Target, the copper homeostasis protein CutF from Flavobacteriales: MKKLFVLCAFTSILFTACEKKTESTPTTENKSSQKIDDSTSQSALDWDGTYEGVIPCADCEGIKTELTLNQDNTYTLTEEYIDKNLKVENQGNITWTDDGNSISLKTKDDEYKRYKVGENILFQLDLEGNEITGALAQNYQLKKK

Starting design, a 65-residue minibinder: SNEAYYYFKYRLEQMRIQLKILRRLIKAAKKGGKKKKEKKLKKQYKSLLSKYIYFRRIFYRLFFQ

Predicted structure:
Amino acid sequence: MKKLFVLCAFTSILFTACEKKTESTPTTENKSSQKIDDSTSQSALDWDGTYEGVIPCADCEGIKTELTLNQDNTYTLTEEYIDKNLKVENQGNITWTDDGNSISLKTKDDEYKRYKVGENILFQLDLEGNEITGALAQNYQLKKK
Amino acid sequence: SNEAYYYFKYRLEQMRIQLKILRRLIKAAKKGGKKKKEKKLKKQYKSLLSKYIYFRRIFYRLFFQ
């Protein structure tokens, strides 16, 4: 649980004991079996639509990203590497995390793109599903058109 | 700091994935007989690979000694 200390330290989740999070694991989840239908991004947000942003690029000006999420649980993703004349397209099915708040998108190269789903916004996650933090965290967001 | 470490690590992973993409696209261009496209992609791949190797070496020296 290495990530736990980071969450507890600076997130203001102090309203409830941070370790007692909704702890999906307690599986004895008391029949919130609705699985939090009204409290998850998947169940409560208008998450379908087209999102865009320019993601930092290690060897280029940026990656112009357009991601469309469809109600039928499919996606299309276009990534244009600015000044590289390289455009990469992917499509497939959306896989939601068990908590209904994040998505995982398998691409052609057996790699994954992961996003936390907010209101009219997607937050790109790292390969382990963690939020990208720090001074450049804002640069890893896709906003709904 | 921890934030610099994870940011740097994330960028290295992006490069690794982009190298995989370029390998696939080079293979497709070669199979389709698109010589100009293949040559251009190989140049991009070689350039990115050099940067990746350099940054990975620096990253490991800074954080793993």

The site on CutF combined strands and loops. It offered acidic side chains (Asp59, Asp109, Glu111, Glu128) alongside nonpolar and aromatic ones (Tyr81, Val88, Leu127, Ile132, Tyr140). The binder began with its first helix lying across this surface, while its second helix reached the target's Asp59 and Lys84.

All structures and outcomes here were computed, not measured, with each effect judged by comparing predicted interfaces. Each mutant was made from and compared with the best design so far, called the parent.

## Mutant 1: Gln18→Arg + Lys40→Met

On the binder's first helix, Gln18 rested against target Tyr81; on the second, Lys40 grazed target Asn85. Relative to the parent, the pair was predicted to favor complex formation, and both mutations were carried forward.

Arg18 kept the Tyr81 contact and added a salt bridge to target Asp59, while Met40 only brushed the target. Arginine can lay its long side chain against a ring and still reach a carboxylate, making it the likelier contributor, although the two mutations were not separated.

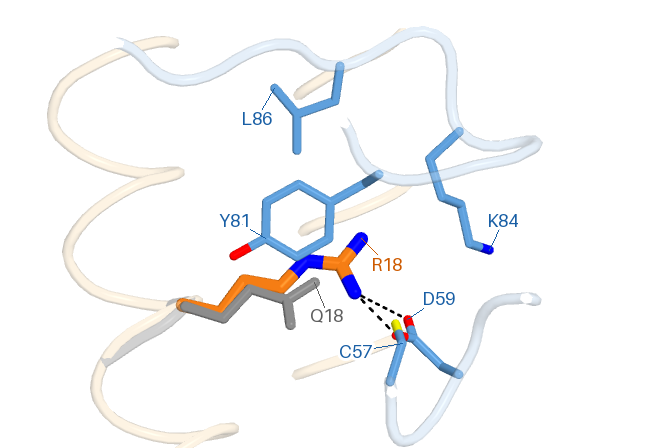
Gln18→Arg near target Asp59 and Tyr81, with the old binder laid onto the new pose, the old side chain gray, the new one orange and target residues blue. Dashes in these pictures mark polar contacts in a single prediction; only those that persist from model to model count as bonds in the text.

## Mutant 2: Ala28→Glu

Ala28, farther along the first helix, had no stable contact with the target. Predicted binding improved over the parent, and Glu28 was kept.

The glutamate made no stable contact either. Binder Lys20 gained packing against target Asp109, but the contacts did not clearly explain the improvement.

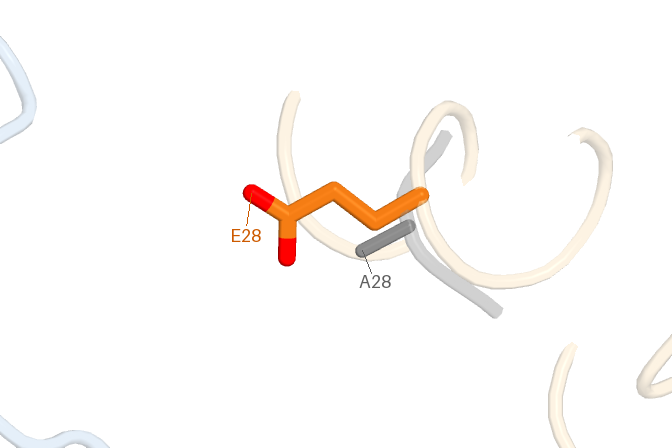
Ala28→Glu, with no target residue close enough to be drawn.

## Mutant 3: Gln14→Tyr

Gln14, in the first helix, made only glancing contact with target Lys113. With tyrosine there, the binder was expected to bind less avidly, and the parent stood.

Tyr14 formed a hydrogen bond to target Gln124, while binder Tyr10 lost its own bond to that residue and its packing against target Tyr140. The bulky new ring may have competed with its neighbor one helical turn away.

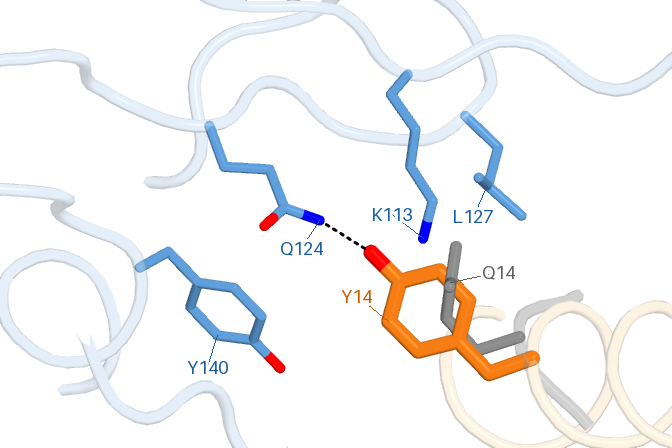
Gln14→Tyr among target Lys113, Gln124, Leu127 and Tyr140.

## Mutant 4: Leu25→Lys

Leu25 of the first helix lightly touched target Leu86 and Val88. Predicted affinity went down with lysine, so leucine stayed.

Lys25 lay against Leu86 and hydrogen-bonded to the backbone of target Lys87, while binder Ile17 lost contact with target Leu127. Placing a charge beside nonpolar strand residues may have cost more than the new bond returned.

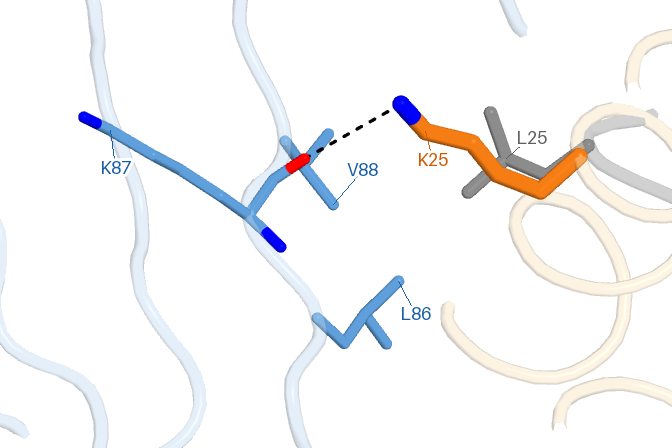
Leu25→Lys beside target Leu86, Lys87 and Val88.

## Mutant 5: Lys20→Arg

From the first helix, Lys20 packed against target Asp109 and Glu111, with a hydrogen bond to the backbone of the former and a salt bridge to the latter. When the binder took on arginine, the computed result was a loss of binding, and the mutation was dropped.

Arg20 held on to Asp109 but lost Glu111. Binder Arg16 also lost its salt bridge to Glu111, and binder Ile17 its contact with target Leu127. Since the charge was conserved, the broader guanidinium group probably fitted this acidic spot less well than lysine's compact amine.

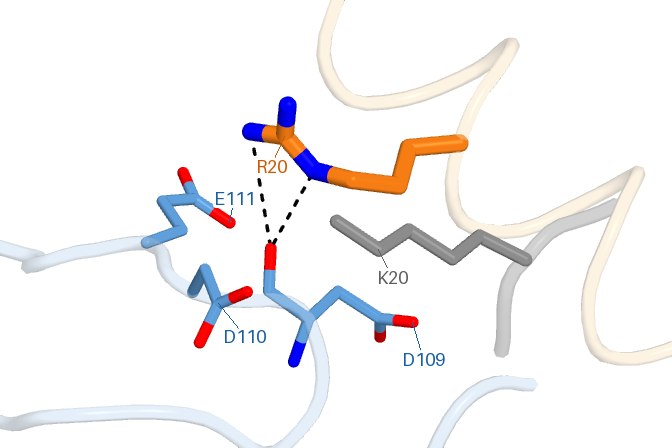
Lys20→Arg beside target Asp109, Asp110 and Glu111.

## Mutant 6: Lys20→Val + Leu22→Lys

This pair replaced Lys20, the partner of target Asp109 and Glu111, and nearby Leu22, which skimmed target Leu86. It hurt predicted binding severely and was discarded.

The complex could not be modelled with confidence, so there were no new contacts to read. Valine cannot form a salt bridge, and lysine would bring a charge toward a nonpolar side chain; either or both could have been responsible.

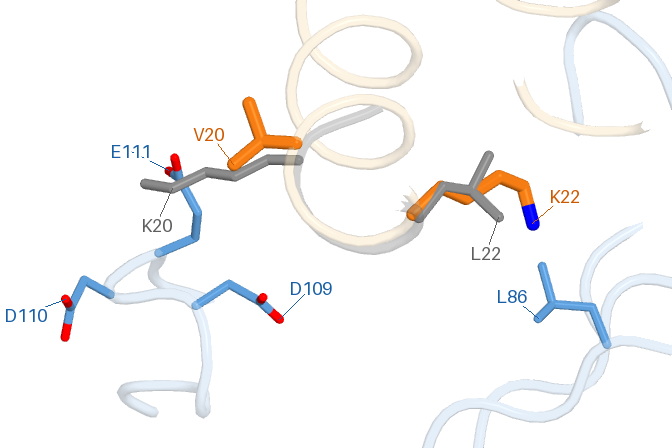
Lys20→Val + Leu22→Lys laid onto the earlier design's pose, near target Leu86, Asp109 and Glu111.

## Mutant 7: Ile21→Arg

Ile21, on the first helix, sat against target Val88 and Asp109. Compared with the parent, arginine was predicted to strongly disfavor complex formation, and isoleucine was retained.

No reliable binding arrangement emerged. A plausible reading was that the surface at Val88 needed a compact hydrophobic partner and could not accommodate a long, charged one, even with an aspartate nearby.

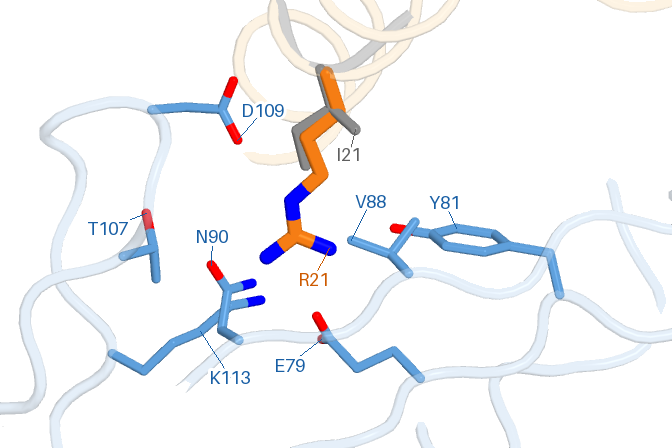
Ile21→Arg laid onto the earlier design's pose, near target Tyr81, Val88, Asp109 and Lys113.

## Mutant 8: Arg18→His

Arg18 paired with target Asp59 and leaned on Tyr81, close to the like charge of target Lys84. Modelled binding was essentially unchanged, and the parent kept arginine.

His18 hydrogen-bonded to Asp59 and packed against target Tyr81 and Leu86, although binder Lys20 lost its packing with target Asp109. A polar link combined with packing could apparently stand in for the salt bridge.

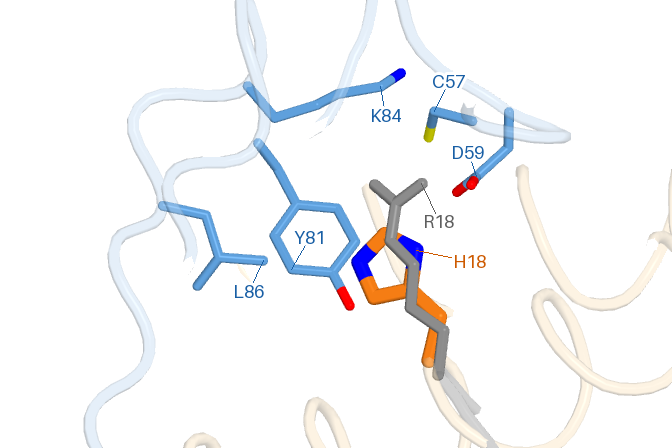
Arg18→His among target Asp59, Tyr81, Lys84 and Leu86.

## Mutant 9: Gln14→Glu

Gln14 still did little more than graze target Lys113. With glutamate, the binder was expected to bind far more avidly, and this mutant became the parent.

Glu14 hydrogen-bonded to the backbone of target Ala58 and packed against Ile63. Elsewhere, binder Lys51 gained a salt bridge to target Asp59, binder Arg18 reached target Leu86, and binder Tyr10 replaced Tyr7 against target Leu136. Tyr10's bond to target Gln124 and binder Ile17's contact with target Leu127 were lost. A carboxylate is a strong acceptor for a backbone amide, so Glu14 may have anchored this loop and settled the surrounding interface.

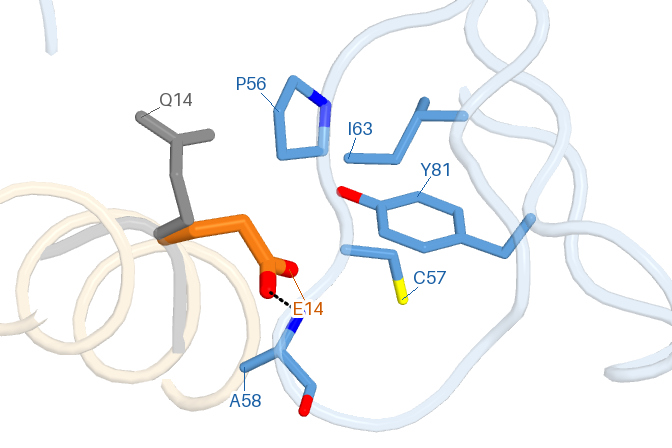
Gln14→Glu near target Cys57, Ala58 and Ile63, with the old binder laid onto the new pose.

## Mutant 10: Arg23→Lys + Arg56→Lys

Neither Arg23 in the first helix nor Arg56 in the second engaged the target consistently. Predicted affinity stayed about level, and the pair was not adopted.

Neither lysine found a lasting partner, though binder Tyr7 regained target Leu136. Exchanges that preserved charge away from the interface presumably had little to disturb.

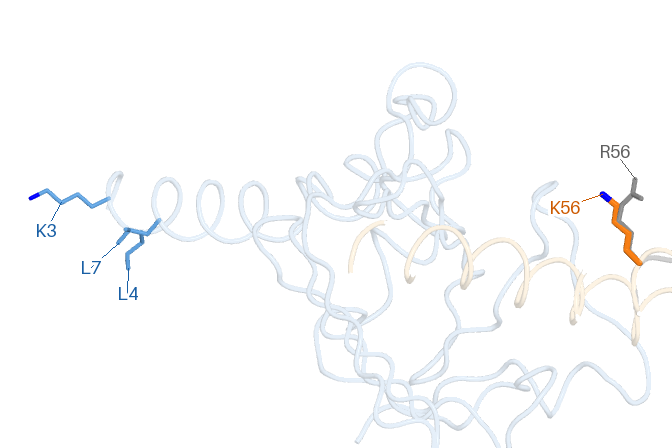
Arg56→Lys with target Lys3, Leu4 and Leu7.

## Mutant 11: Arg18→Gly

Arg18 now bridged to target Asp59 and lay against both Tyr81 and Leu86. Giving the binder glycine here resulted in a large predicted loss of binding, so arginine remained.

Gly18 had no stable contact. Binder Glu14 lost target Ile63 and came near the like charge of target Asp59, while binder Tyr10 and Leu22 lost packing too. Because histidine had been tolerated, the position seemed to need a side chain that could both pack and bond to Asp59. Glycine may also have loosened the helix.

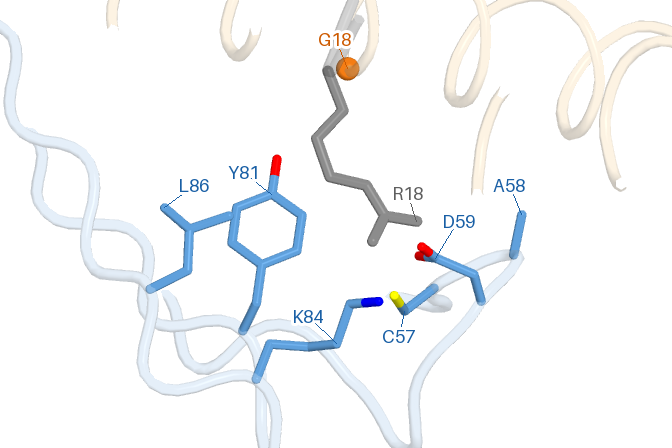
Arg18→Gly among target Ala58, Asp59, Tyr81 and Leu86.

## Mutant 12: Arg11→Ala + Ile17→Leu

Here the subjects were two first-helix residues: Arg11, resting on target Ala58, and Ile17, resting on target Glu111. The mutations made no appreciable difference to computed binding and were not kept.

Ala11 scarcely reached Ala58, Leu17 preserved the Glu111 contact, and binder Lys9 gained a salt bridge to target Asp126. The pair alone could not distinguish two neutral changes from two that cancelled.

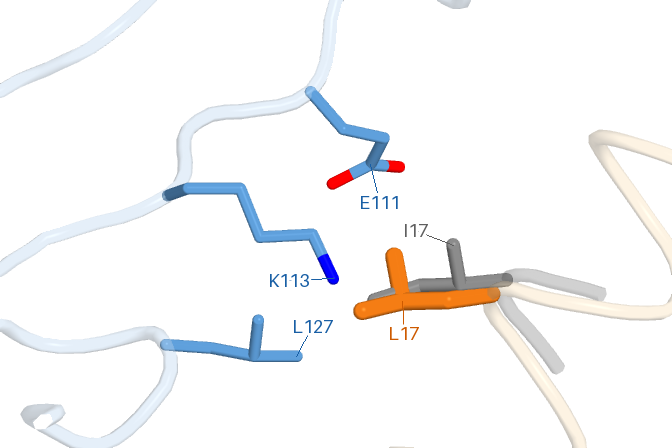
Ile17→Leu near target Glu111, Lys113 and Leu127.

## Mutant 13: Ile17→Leu

Ile17, against target Glu111, was next changed alone. In the prediction, leucine seemed to leave complex formation unaffected, and the parent stood.

Leu17 made the same contact, suggesting that either branching pattern suited a nonpolar side chain of this size.

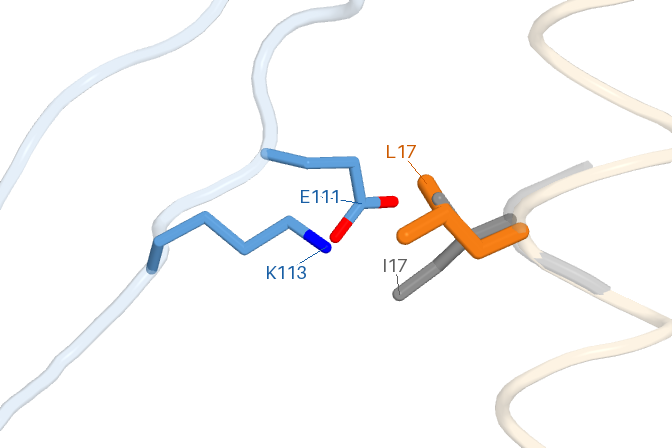
Ile17→Leu beside target Glu111 and Lys113.

## Mutant 14: Arg11→Ala

Arg11, against target Ala58, was likewise changed alone. Predicted binding was about the same as the parent's, and arginine stayed.

Ala11 kept only a faint touch on Ala58. Neither the arginine's charge nor its packing appeared to contribute much, a reminder that a visible contact need not be an important one.

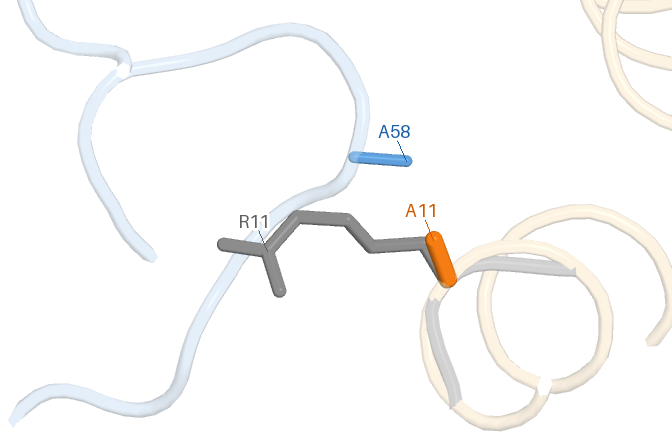
Arg11→Ala beside target Ala58, with the old binder laid onto the new pose.

## Mutant 15: Glu14→Val

Glu14 bonded to the backbone of target Ala58 and lay against Ile63. With valine, the binder was expected to bind far less avidly, so glutamate was retained.

The binder shifted on the target, and Val14 only brushed target Pro56 and Ile63. Binder Arg18 and Leu22 lost target Leu86, and binder Lys51 lost its salt bridge to target Asp59. Valine's short side chain cannot hydrogen-bond, so the result supported an anchoring role for Glu14.

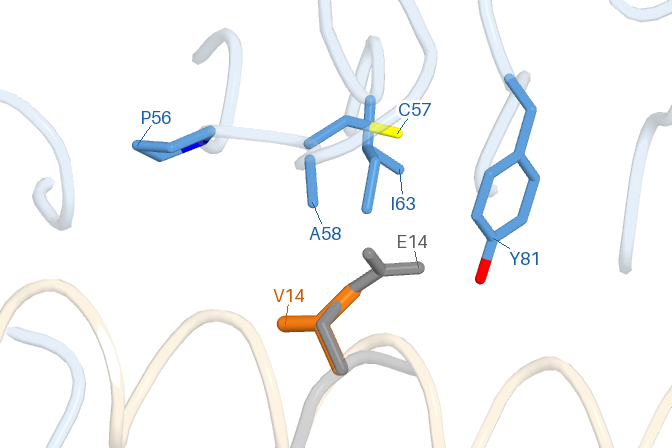
Glu14→Val near target Pro56, Ala58 and Ile63.

## Mutant 16: Leu41→Tyr

Leu41, on the second helix, just reached target Leu86. Computed affinity was roughly flat with tyrosine, and the mutation was set aside.

Tyr41 packed more fully against Leu86, and binder Met40 against target Asn85, but binder Glu13 approached the like charge of target Glu128. These effects may have been small or may have offset one another.

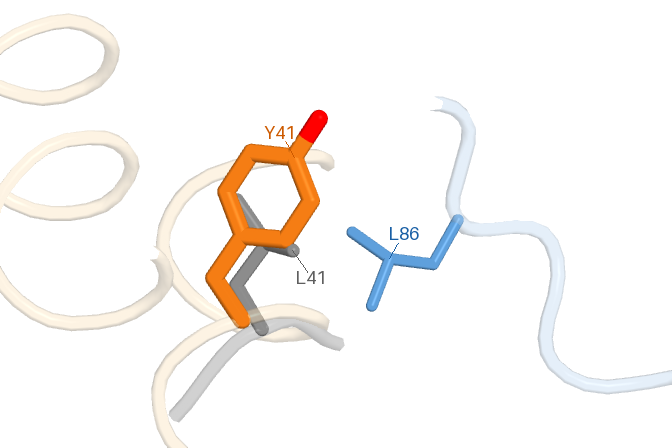
Leu41→Tyr beside target Leu86.

## Mutant 17: Tyr54→Ala

Tyr54, in the second helix, had no regular partner on the target. Taking on alanine brought no real change in predicted binding, and the parent was kept.

Ala54 had no partner either, so the ring appeared dispensable to the interface.

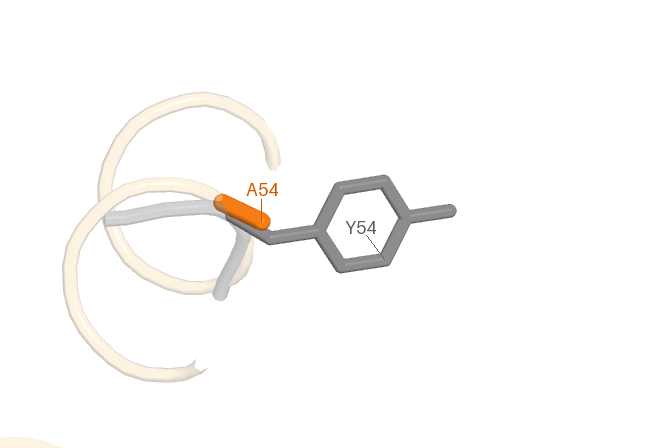
Tyr54→Ala, with no target residue near enough to be shown.

## Mutant 18: Tyr60→Glu

Tyr60 was another second-helix residue without a lasting target contact. Glutamate did not noticeably alter modelled binding and was not carried forward.

Glu60 also stayed unengaged, probably too far from the site for its charge to matter.

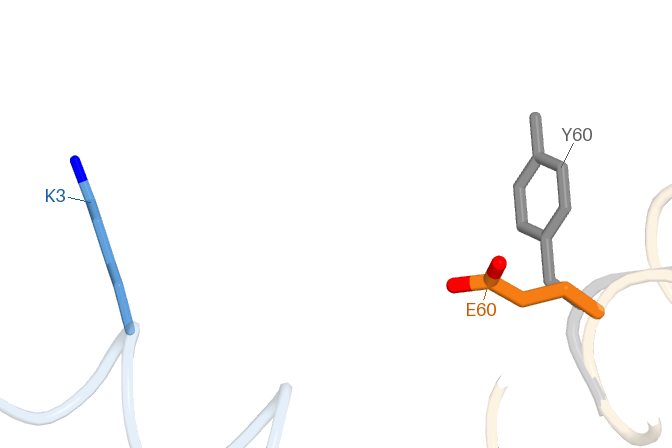
Tyr60→Glu with target Lys3.

## Mutant 19: Met40→His

Met40 lay at the edge of the interface, grazing target Lys84 and Asn85. Relative to the parent, histidine was predicted to leave complex formation much as it was, and methionine remained.

His40 touched the same residues just as lightly, while binder Ile21 gained packing against target Asp109. This tolerance fitted the idea that Arg18 had driven the first mutant's gain, without proving it.

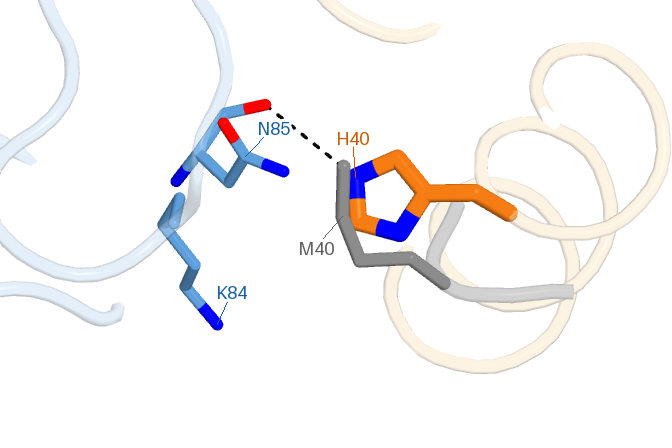
Met40→His beside target Lys84 and Asn85.

## The best design and what the target favored

The best design overall was mutant 9: SNEAYYYFKYRLEEMRIRLKILRRLIKEAKKGGKKKKEKMLKKQYKSLLSKYIYFRRIFYRLFFQ

It carried Gln14→Glu + Gln18→Arg + Ala28→Glu + Lys40→Met. Its predicted binding was far better than that of the starting design, and its interface was modelled with confidence.

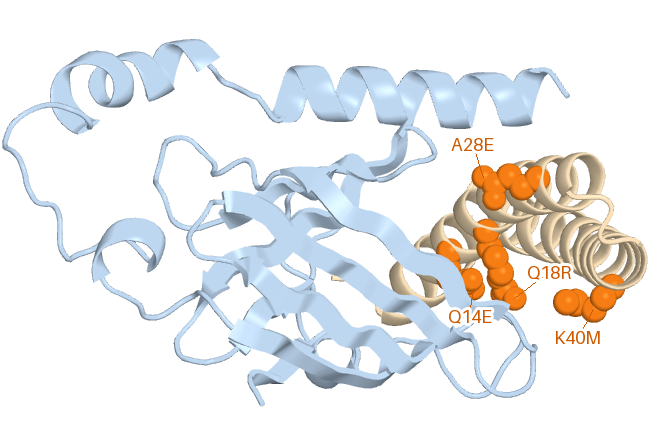
The whole final complex, with the target pale blue, the binder pale orange and the side chains that differ from the start as orange spheres.

The predictions favored an interface carried by binder positions 14, 18, 20 and 21 of the first helix. Position 14 did best with glutamate, bonded to the backbone of target Ala58. Position 18 called for a sizeable polar side chain, arginine or histidine, linking target Asp59 with Tyr81 and Leu86. Position 20 preferred lysine against target Asp109 and Glu111, and position 21 the hydrophobic isoleucine against target Val88.

Around this core, binder Tyr10 packed among target Ile132, Leu136 and Tyr140, and binder Lys9, Arg16, Arg24 and Lys51 paired with target acids, though none of these was varied. Binder Glu28 was favored for reasons that remained unclear. Positions 11, 17, 23, 40, 41, 54, 56 and 60 tolerated the substitutions tried.

The predictions argued against tyrosine or valine at 14, glycine at 18 and even the conservative arginine at 20. They also disfavored positive charge at 21 and 25, and possibly at 22, where nonpolar side chains better suited the target's Leu86 and Val88.